The target is an RNase NYN domain-containing protein from Paracoccaceae: MLCILVALLRRRKGTRPEADRKPWILVDGSNVMHWQDSTPQLAAVQRVVDDLKARGFAPGVVFDANAGWKLSGKYLKESDFARMLALPQDQLLVVPKGTQADPWLLATARDFKARVVTNDRFRDWVADYPEISVPGFLIRGEIREGKVWLKTPDLAPDPETTKAVTA

The starting design is a 75-residue minibinder: QELRRKARRLFFRILRKYAKRQKKKGKAKLTADTPKYVMNKIYEVIERYRKRKGDDDDDDEEEIEEELEEELEEQ

Backbone model:
């Protein structure tokens, strides 16, 4: 029954079956874009997205409103980032100007039950989002010589979630 | 769990459309709680749609999205 609905949504949006059934992980795009040489680069985000896909996740990437200016000197929309990162627009968000990106990212992580890839500690938000203090919620990392190194080397989808989809 | 997966797939698209509409109306209504508000509305609309149509009917994403846009517009 629900397989028919999922199939229709996949065809209409180009959404892949794995993305519909894979656990989500969120990427703090505005933080991760600085991981290589402390210089804003979309390539850094691309490398992290590719690493997470290879691990079996569906990545959702969140950028603040200023990310495009830092990357290229102009505003970029979700469609621009989707093209550059080879992700569907439904896995991207540019937080509106004048709105705090951190609580949008953290609220989304809570609703999705998703971990967050970032080097930001979110210290000002711990009272509202105590999950920040749970080991493994924030996935820290770096890029060295073009390779992604996550400080949670065993990061992988929950085996029960993955197997439940195939059963 | 199936409802939650459906809601997640719609979330970024619906949130983006909602945020753009609020900006066009010149409203400063976007807050830290906006994502939670949007997600809750997605759950409500999908549940209502399924009760009306039955579990086995083809859900039309466009119908669900249109109903969401109406629900998220203030009258």
């Amino acid at each position: 029954m629900l397989c028919i609905l999922v199939a229709l949504l996949r065809r209409r949006k180009g959404t892949r079956p794995e993305a519909d059934r894979k656990p989500w992980i969120l990427v703090d795009g505005s933080n991760v874009m600085h991981w290589q040489d402390s210089t804003p680069q979309l390539a850094a985000v691309q490398r992290v997205v590719d690493d997470l896909k290879a691990r079996g996740f569906a990545p959702g990437v969140v950028f603040d409103a200023n990310a495009g200016w830092k990357l290229s000197g102009k505003y970029l929309k979700e469609s621009d980032f989707a093209r550059m990162l080879a992700l569907p627009q439904d896995q991207l968000l540019v937080v509106p100007k004048g709105t705090q990106a951190d609580p949008w990212l953290l609220a989304t992580a809570r609703d999705f039950k998703a971990r967050v890839v970032t080097n930001d500690r979110f210290r000002d938000w711990v009272a509202d989002y105590p999950e920040i203090s749970v080991p493994g919620f924030l996935i820290r990392g770096e890029i060295r010589e073009g390779k992604v190194w996550l400080k949670t080397p065993d990061l992988a989808p929950d085996p029960e979630t993955t197997k439940a989809v195939t059963a | 769990q199936e409802l939650r997966r459906k809601a997640r797939r719609l979330f970024f698209r619906i949130l983006r459309k909602y945020a753009k509409r609020q900006k066009k109306k010149g409203k400063a209504k976007l807050t830290a709680d906006t994502p939670k508000y949007v997600m809750n509305k997605i759950y409500e609309v999908i549940e209502r749609y399924r009760k009306r149509k039955g579990d086995d009917d083809d859900d039309d994403e466009e119908e669900i999205e249109e109903e969401l846009e109406e629900e998220l517009e203030e009258q």

The site combines nonpolar target residues (W24, L92, L93, W104, F112) with acidic ones (D20, E78, D90, D111) and basic ones (R21, K113). The binder meets it with its first helix, the following loop and its second helix. All structures and outcomes here are computed predictions, with no experimental test behind them. Each mutant is compared with the baseline, the best design so far, and "position" always refers to the binder.

The first mutant changes R to K at position 16 and L to I at position 30. The arginine touches target E78, forms a salt bridge with D90 and hydrogen-bonds to the backbone of Q89 and L92; the leucine rests on target P96. The result is a large predicted loss. Lysine keeps the backbone bonds but pairs with E78 instead of D90, while isoleucine shifts to target T99 and W104. Either rearrangement could be responsible.

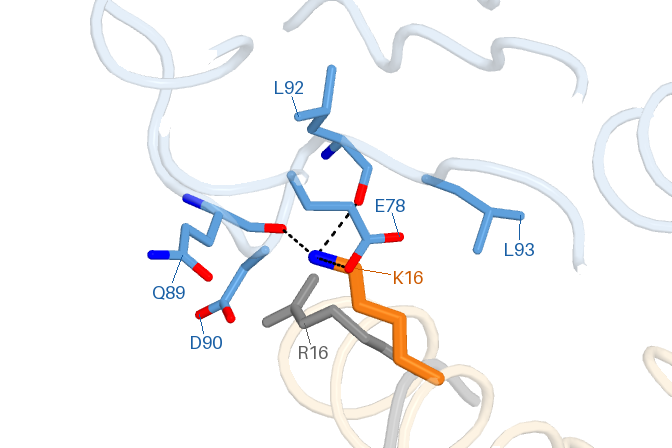
R to K at position 16, with the old side chain in gray, the new one in orange and target E78, Q89, D90, L92 and L93 in blue. Each close-up shows one of several predicted models, with close polar atoms joined by dashes; some don't hold up in repeat predictions, and the text doesn't count them.

Next come R to I at position 8, F to W at position 12 and E to W at position 61. Binder R8 lies against target W24 and F112, F12 sits among target W24, L92, T108 and their neighbors, and E61 has no lasting contact. This mutant scores far below the baseline. The model cannot place it reliably, so there are no new contacts to explain the loss.

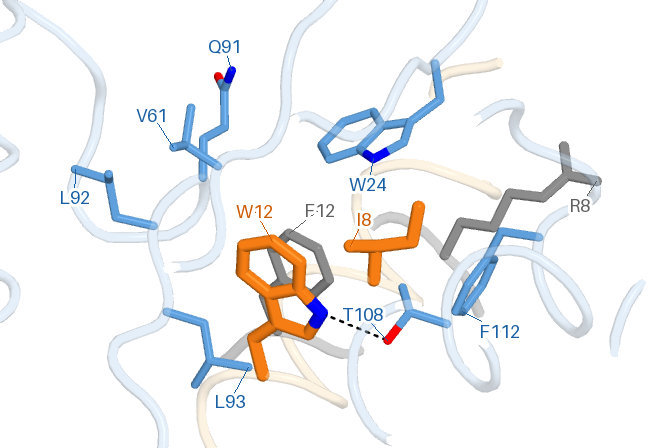
F to W at position 12 and R to I at position 8, with target W24, L92, T108 and F112.

Q to D at position 1 is paired with K to T at position 36. The glutamine has no steady partner, and the lysine only grazes target D111. The pair brings a predicted gain and becomes the baseline. Threonine hydrogen-bonds to D111, and binder L30 gains contact with target W104. A short polar side chain may fit better here, although the aspartate could contribute without touching the target.

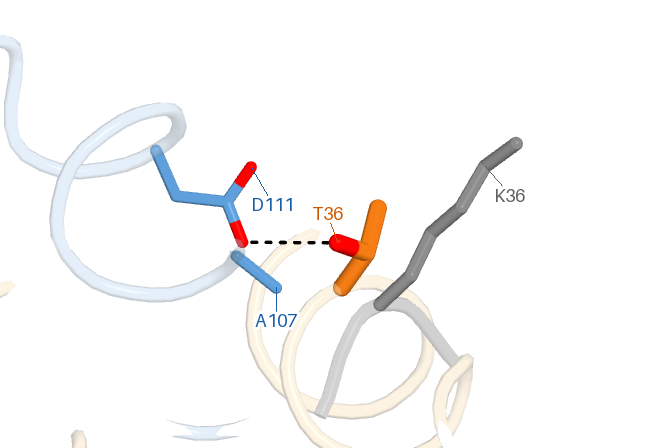
K to T at position 36, beside target A107 and D111.

Q to Y at position 22 and N to E at position 40 replace residues with no consistent target contact. The mutant is expected to be a weaker binder. Neither new side chain engages the target, so the contacts leave this unexplained.

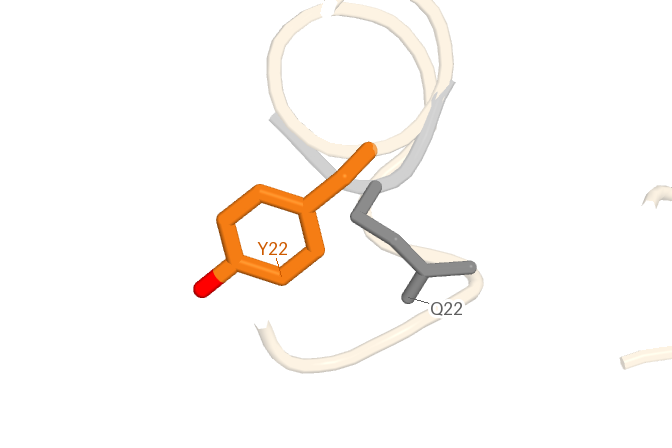
Q to Y at position 22, with no target residue near enough to show.

Another mutant combines R to E at position 5 with F to I at position 12. The arginine brushes target D20 and R21, while the phenylalanine nestles among target W24, L92 and F112. The predicted loss is large, and no dependable binding arrangement emerges. Isoleucine may fill the ring's space poorly, but the charge reversal cannot be excluded.

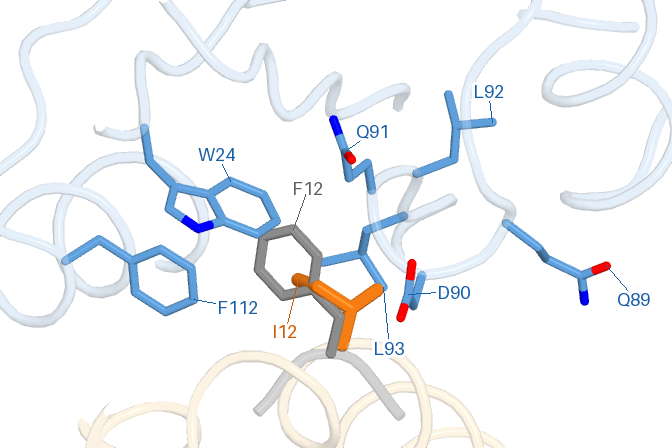
F to I at position 12, among target W24, L92, L93 and F112.

F to H at position 11 replaces a ring touching target T108 and F112, and A to I at position 19 replaces a methyl group just reaching target P96. This mutant scores above the baseline, and both changes are kept. Histidine retains the F112 contact, while isoleucine presses against P96 and target W104. The added nonpolar packing is a plausible reason, though neither change is tested alone.

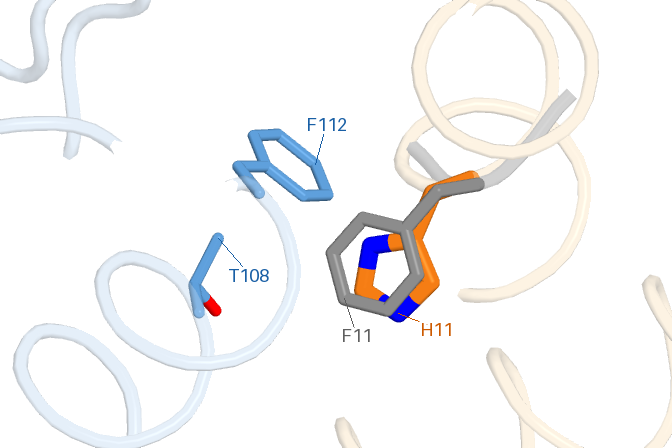
F to H at position 11, with target T108 and F112.

Three changes follow: R to E at position 4, R to I at position 21 and D to E at position 55. Only binder R4 has steady contacts, touching target F112 and the similarly charged K113. By the model, this mutant is more likely to bind, and it becomes the baseline. Binder E4 forms a salt bridge with K113, while the other two stay off the interface. Turning repulsion into attraction probably helps, but the gain belongs to the three together.

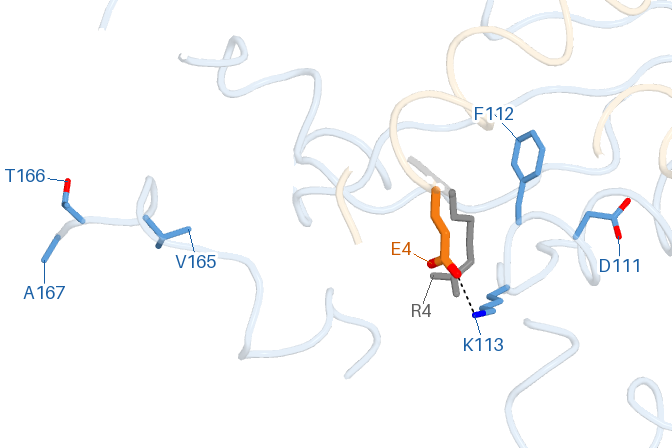
R to E at position 4, near target D111, F112 and K113.

R to F at position 13 and E to R at position 61 alter residues that form salt bridges with target D90 and target R16, respectively. The outcome is a predicted loss. Phenylalanine finds no stable partner, and the new arginine only skims D90. Losing the two charge pairs may outweigh a new bridge from binder R9 to D90.

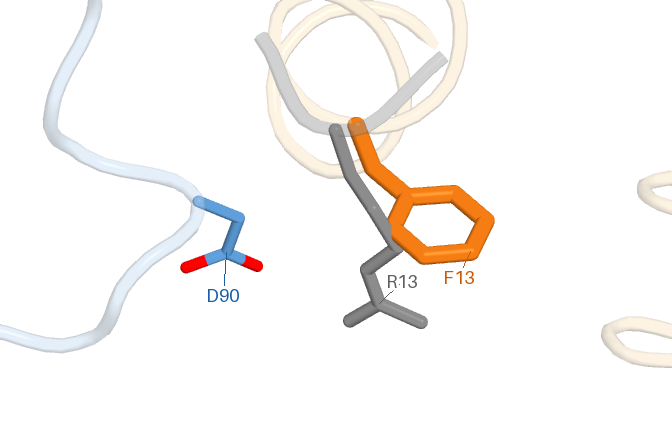
R to F at position 13, with target D90.

The next mutant carries R to K at position 9, F to H at position 12 and T to K at position 36. In the baseline, R9 pairs with target D20, F12 contacts target W24, L92 and L93, and T36 bonds to target D111. It is expected to be a much weaker binder, and its placement is uncertain. Polar histidine may suit that largely nonpolar pocket poorly, though the other changes confound this reading.

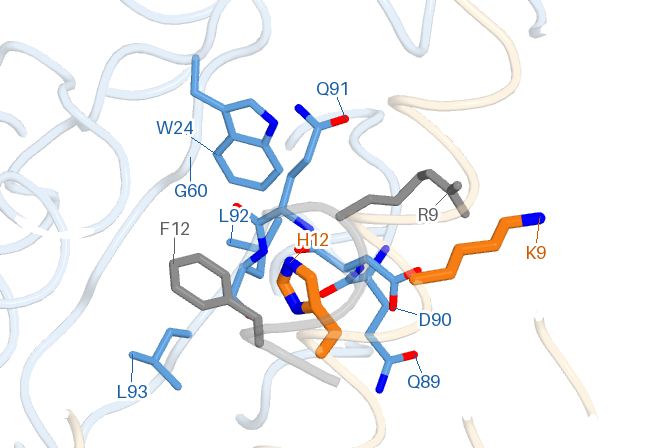
F to H at position 12 and R to K at position 9, overlaid on the baseline pose with target W24, D90, L92 and L93.

R to K at position 9 now accompanies L to V at position 15. The arginine bridges to target D20, and the leucine lies against target L93 and W104. The mutant scores about level with the baseline and is not adopted. Both replacements preserve those contacts, which suggests that lysine at position 9 is not the main problem in the previous mutant.

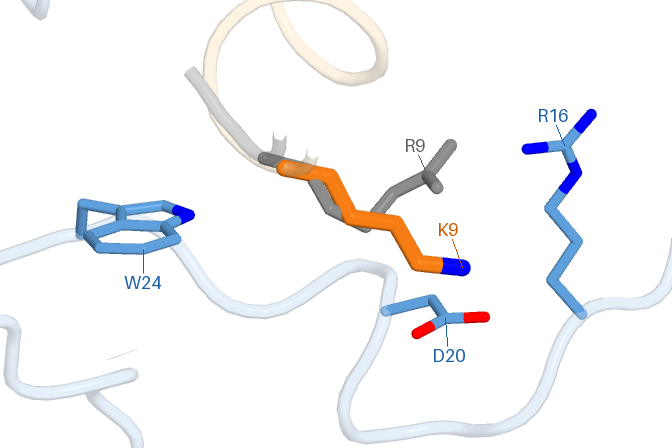
R to K at position 9, with target R16, D20 and W24.

R to Y at position 9 comes with I to V at position 19 and T to V at position 34. The arginine pairs with target D20, the other two touch target W104, and the isoleucine also reaches target P96. The model finds this mutant far less likely to bind and settles on no clear pose. A lost charge pair or disturbed packing around W104 is possible, but neither can be confirmed.

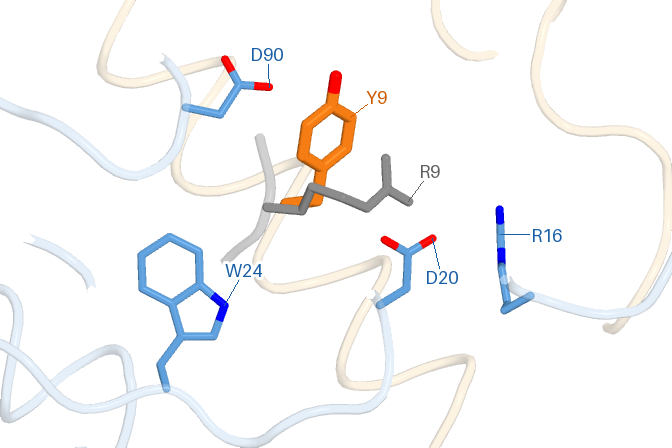
R to Y at position 9, overlaid on the baseline pose with target R16, D20, W24 and D90.

R to N at position 5 is combined with R to Q at position 8. Binder R5 touches target R21, while R8 lies on target W24 and F112 and bonds to the F112 backbone. There is essentially no predicted change, so the baseline stays. The neutral replacements keep these contacts, suggesting that positive charge is dispensable at both positions.

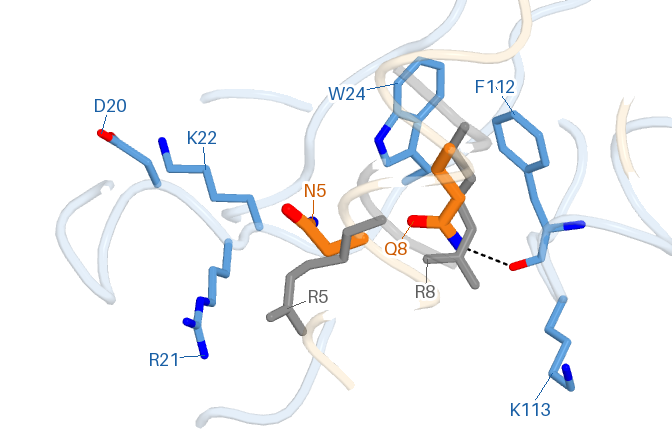
R to Q at position 8 and R to N at position 5, with target R21, W24 and F112.

R to N at position 16 joins A to G at position 32. The arginine bridges target E78 and D90 and bonds to the backbone of Q89 and L92; the alanine touches target P103. This mutant scores below the baseline. Asparagine keeps the E78 contact and L92 bond but forms no salt bridges, and glycine makes only glancing contact. Lost charge, reach or loop packing could each matter.

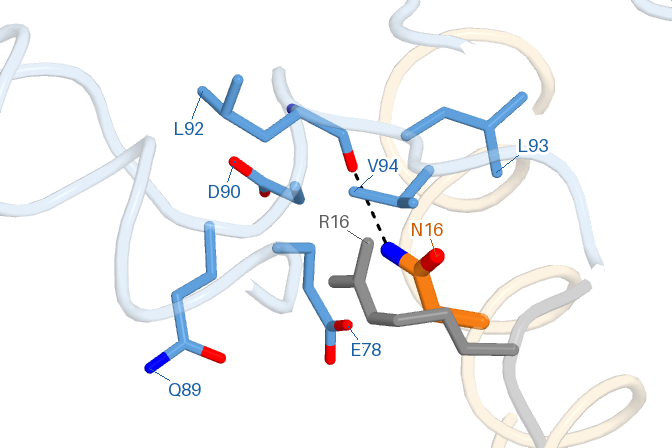
R to N at position 16, with target E78, Q89, D90 and L92.

F to W at position 12 returns, alongside E to K at position 61. The phenylalanine occupies the pocket by target W24 and L92, and the glutamate pairs with target R16. A large predicted loss follows. Tryptophan reaches additional target residues, including L26, V61 and V62, but binder R8 loses its backbone bond and the lysine has no partner. The larger ring may disturb the fit despite touching more, and the missing salt bridge may add to the cost.

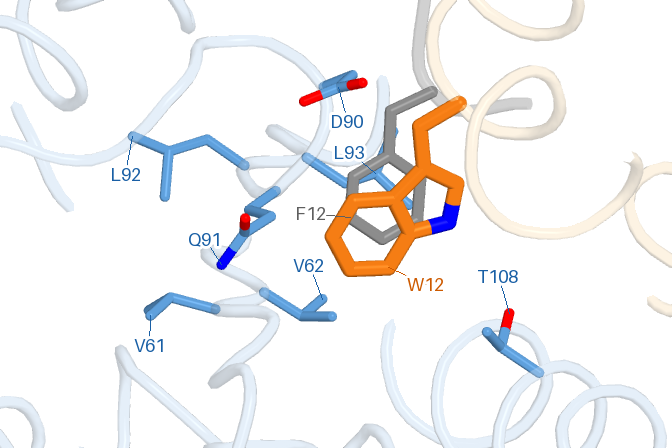
F to W at position 12, among target V61, V62, L92, L93 and T108.

R to L at position 8 and R to F at position 16 replace arginines that both bond to the target backbone, the latter also bridging target E78 and D90. The mutant scores far below the baseline. Leucine still touches target W24 and F112, and phenylalanine touches E78, but their polar interactions are gone. Packing alone seems a poor substitute.

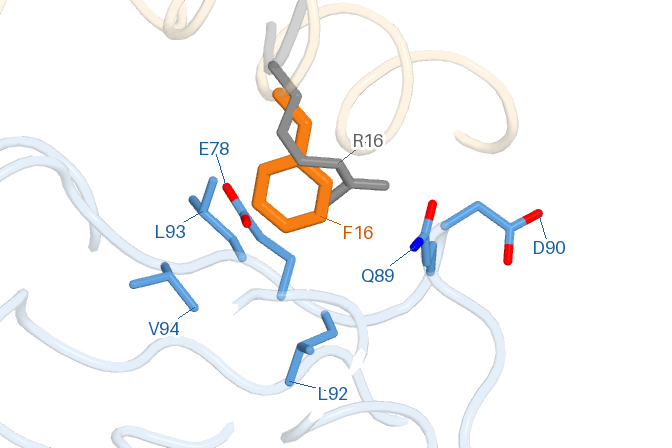
R to F at position 16, with target E78, Q89, D90 and L92.

The best design carries D1, E4, H11, I19, I21, T36 and E55, and is expected to be a much stronger binder than the start: DELERKARRLHFRILRKYIKIQKKKGKAKLTADTPTYVMNKIYEVIERYRKRKGEDDDDDEEEIEEELEEELEEQ

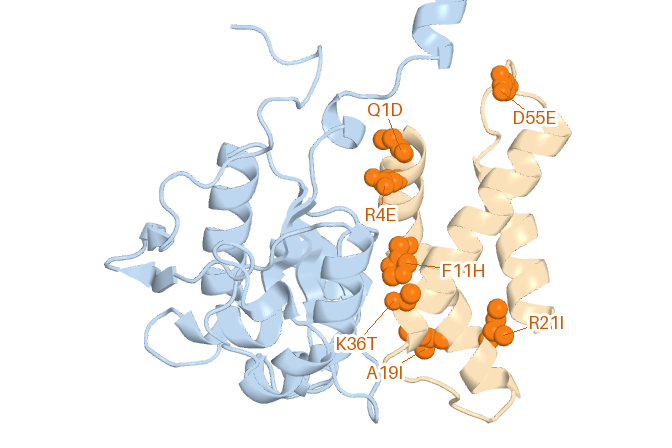
The final complex, with the target in pale blue, the binder in pale orange and side chains that differ from the start as orange spheres.

The predictions favor an interface built around phenylalanine at position 12, in the pocket by target W24, L92 and L93, and arginine at position 16, reaching target E78, D90 and the nearby backbone. Every mutant replacing either scores lower, although each also carries other changes. Around them, the model favors aliphatic side chains at positions 15 and 19 against target W104, an acid at position 4 facing target K113, and threonine at position 36 for target D111. Position 8 appears to need a side chain that both packs and hydrogen-bonds, as arginine and glutamine do.

The predictions also support keeping positive charges at positions 9 and 13 for target D20 and D90, and a negative charge at position 61 for target R16. They argue against changing the size or polarity of the ring at position 12, and against trading salt bridges or backbone hydrogen bonds for nonpolar bulk.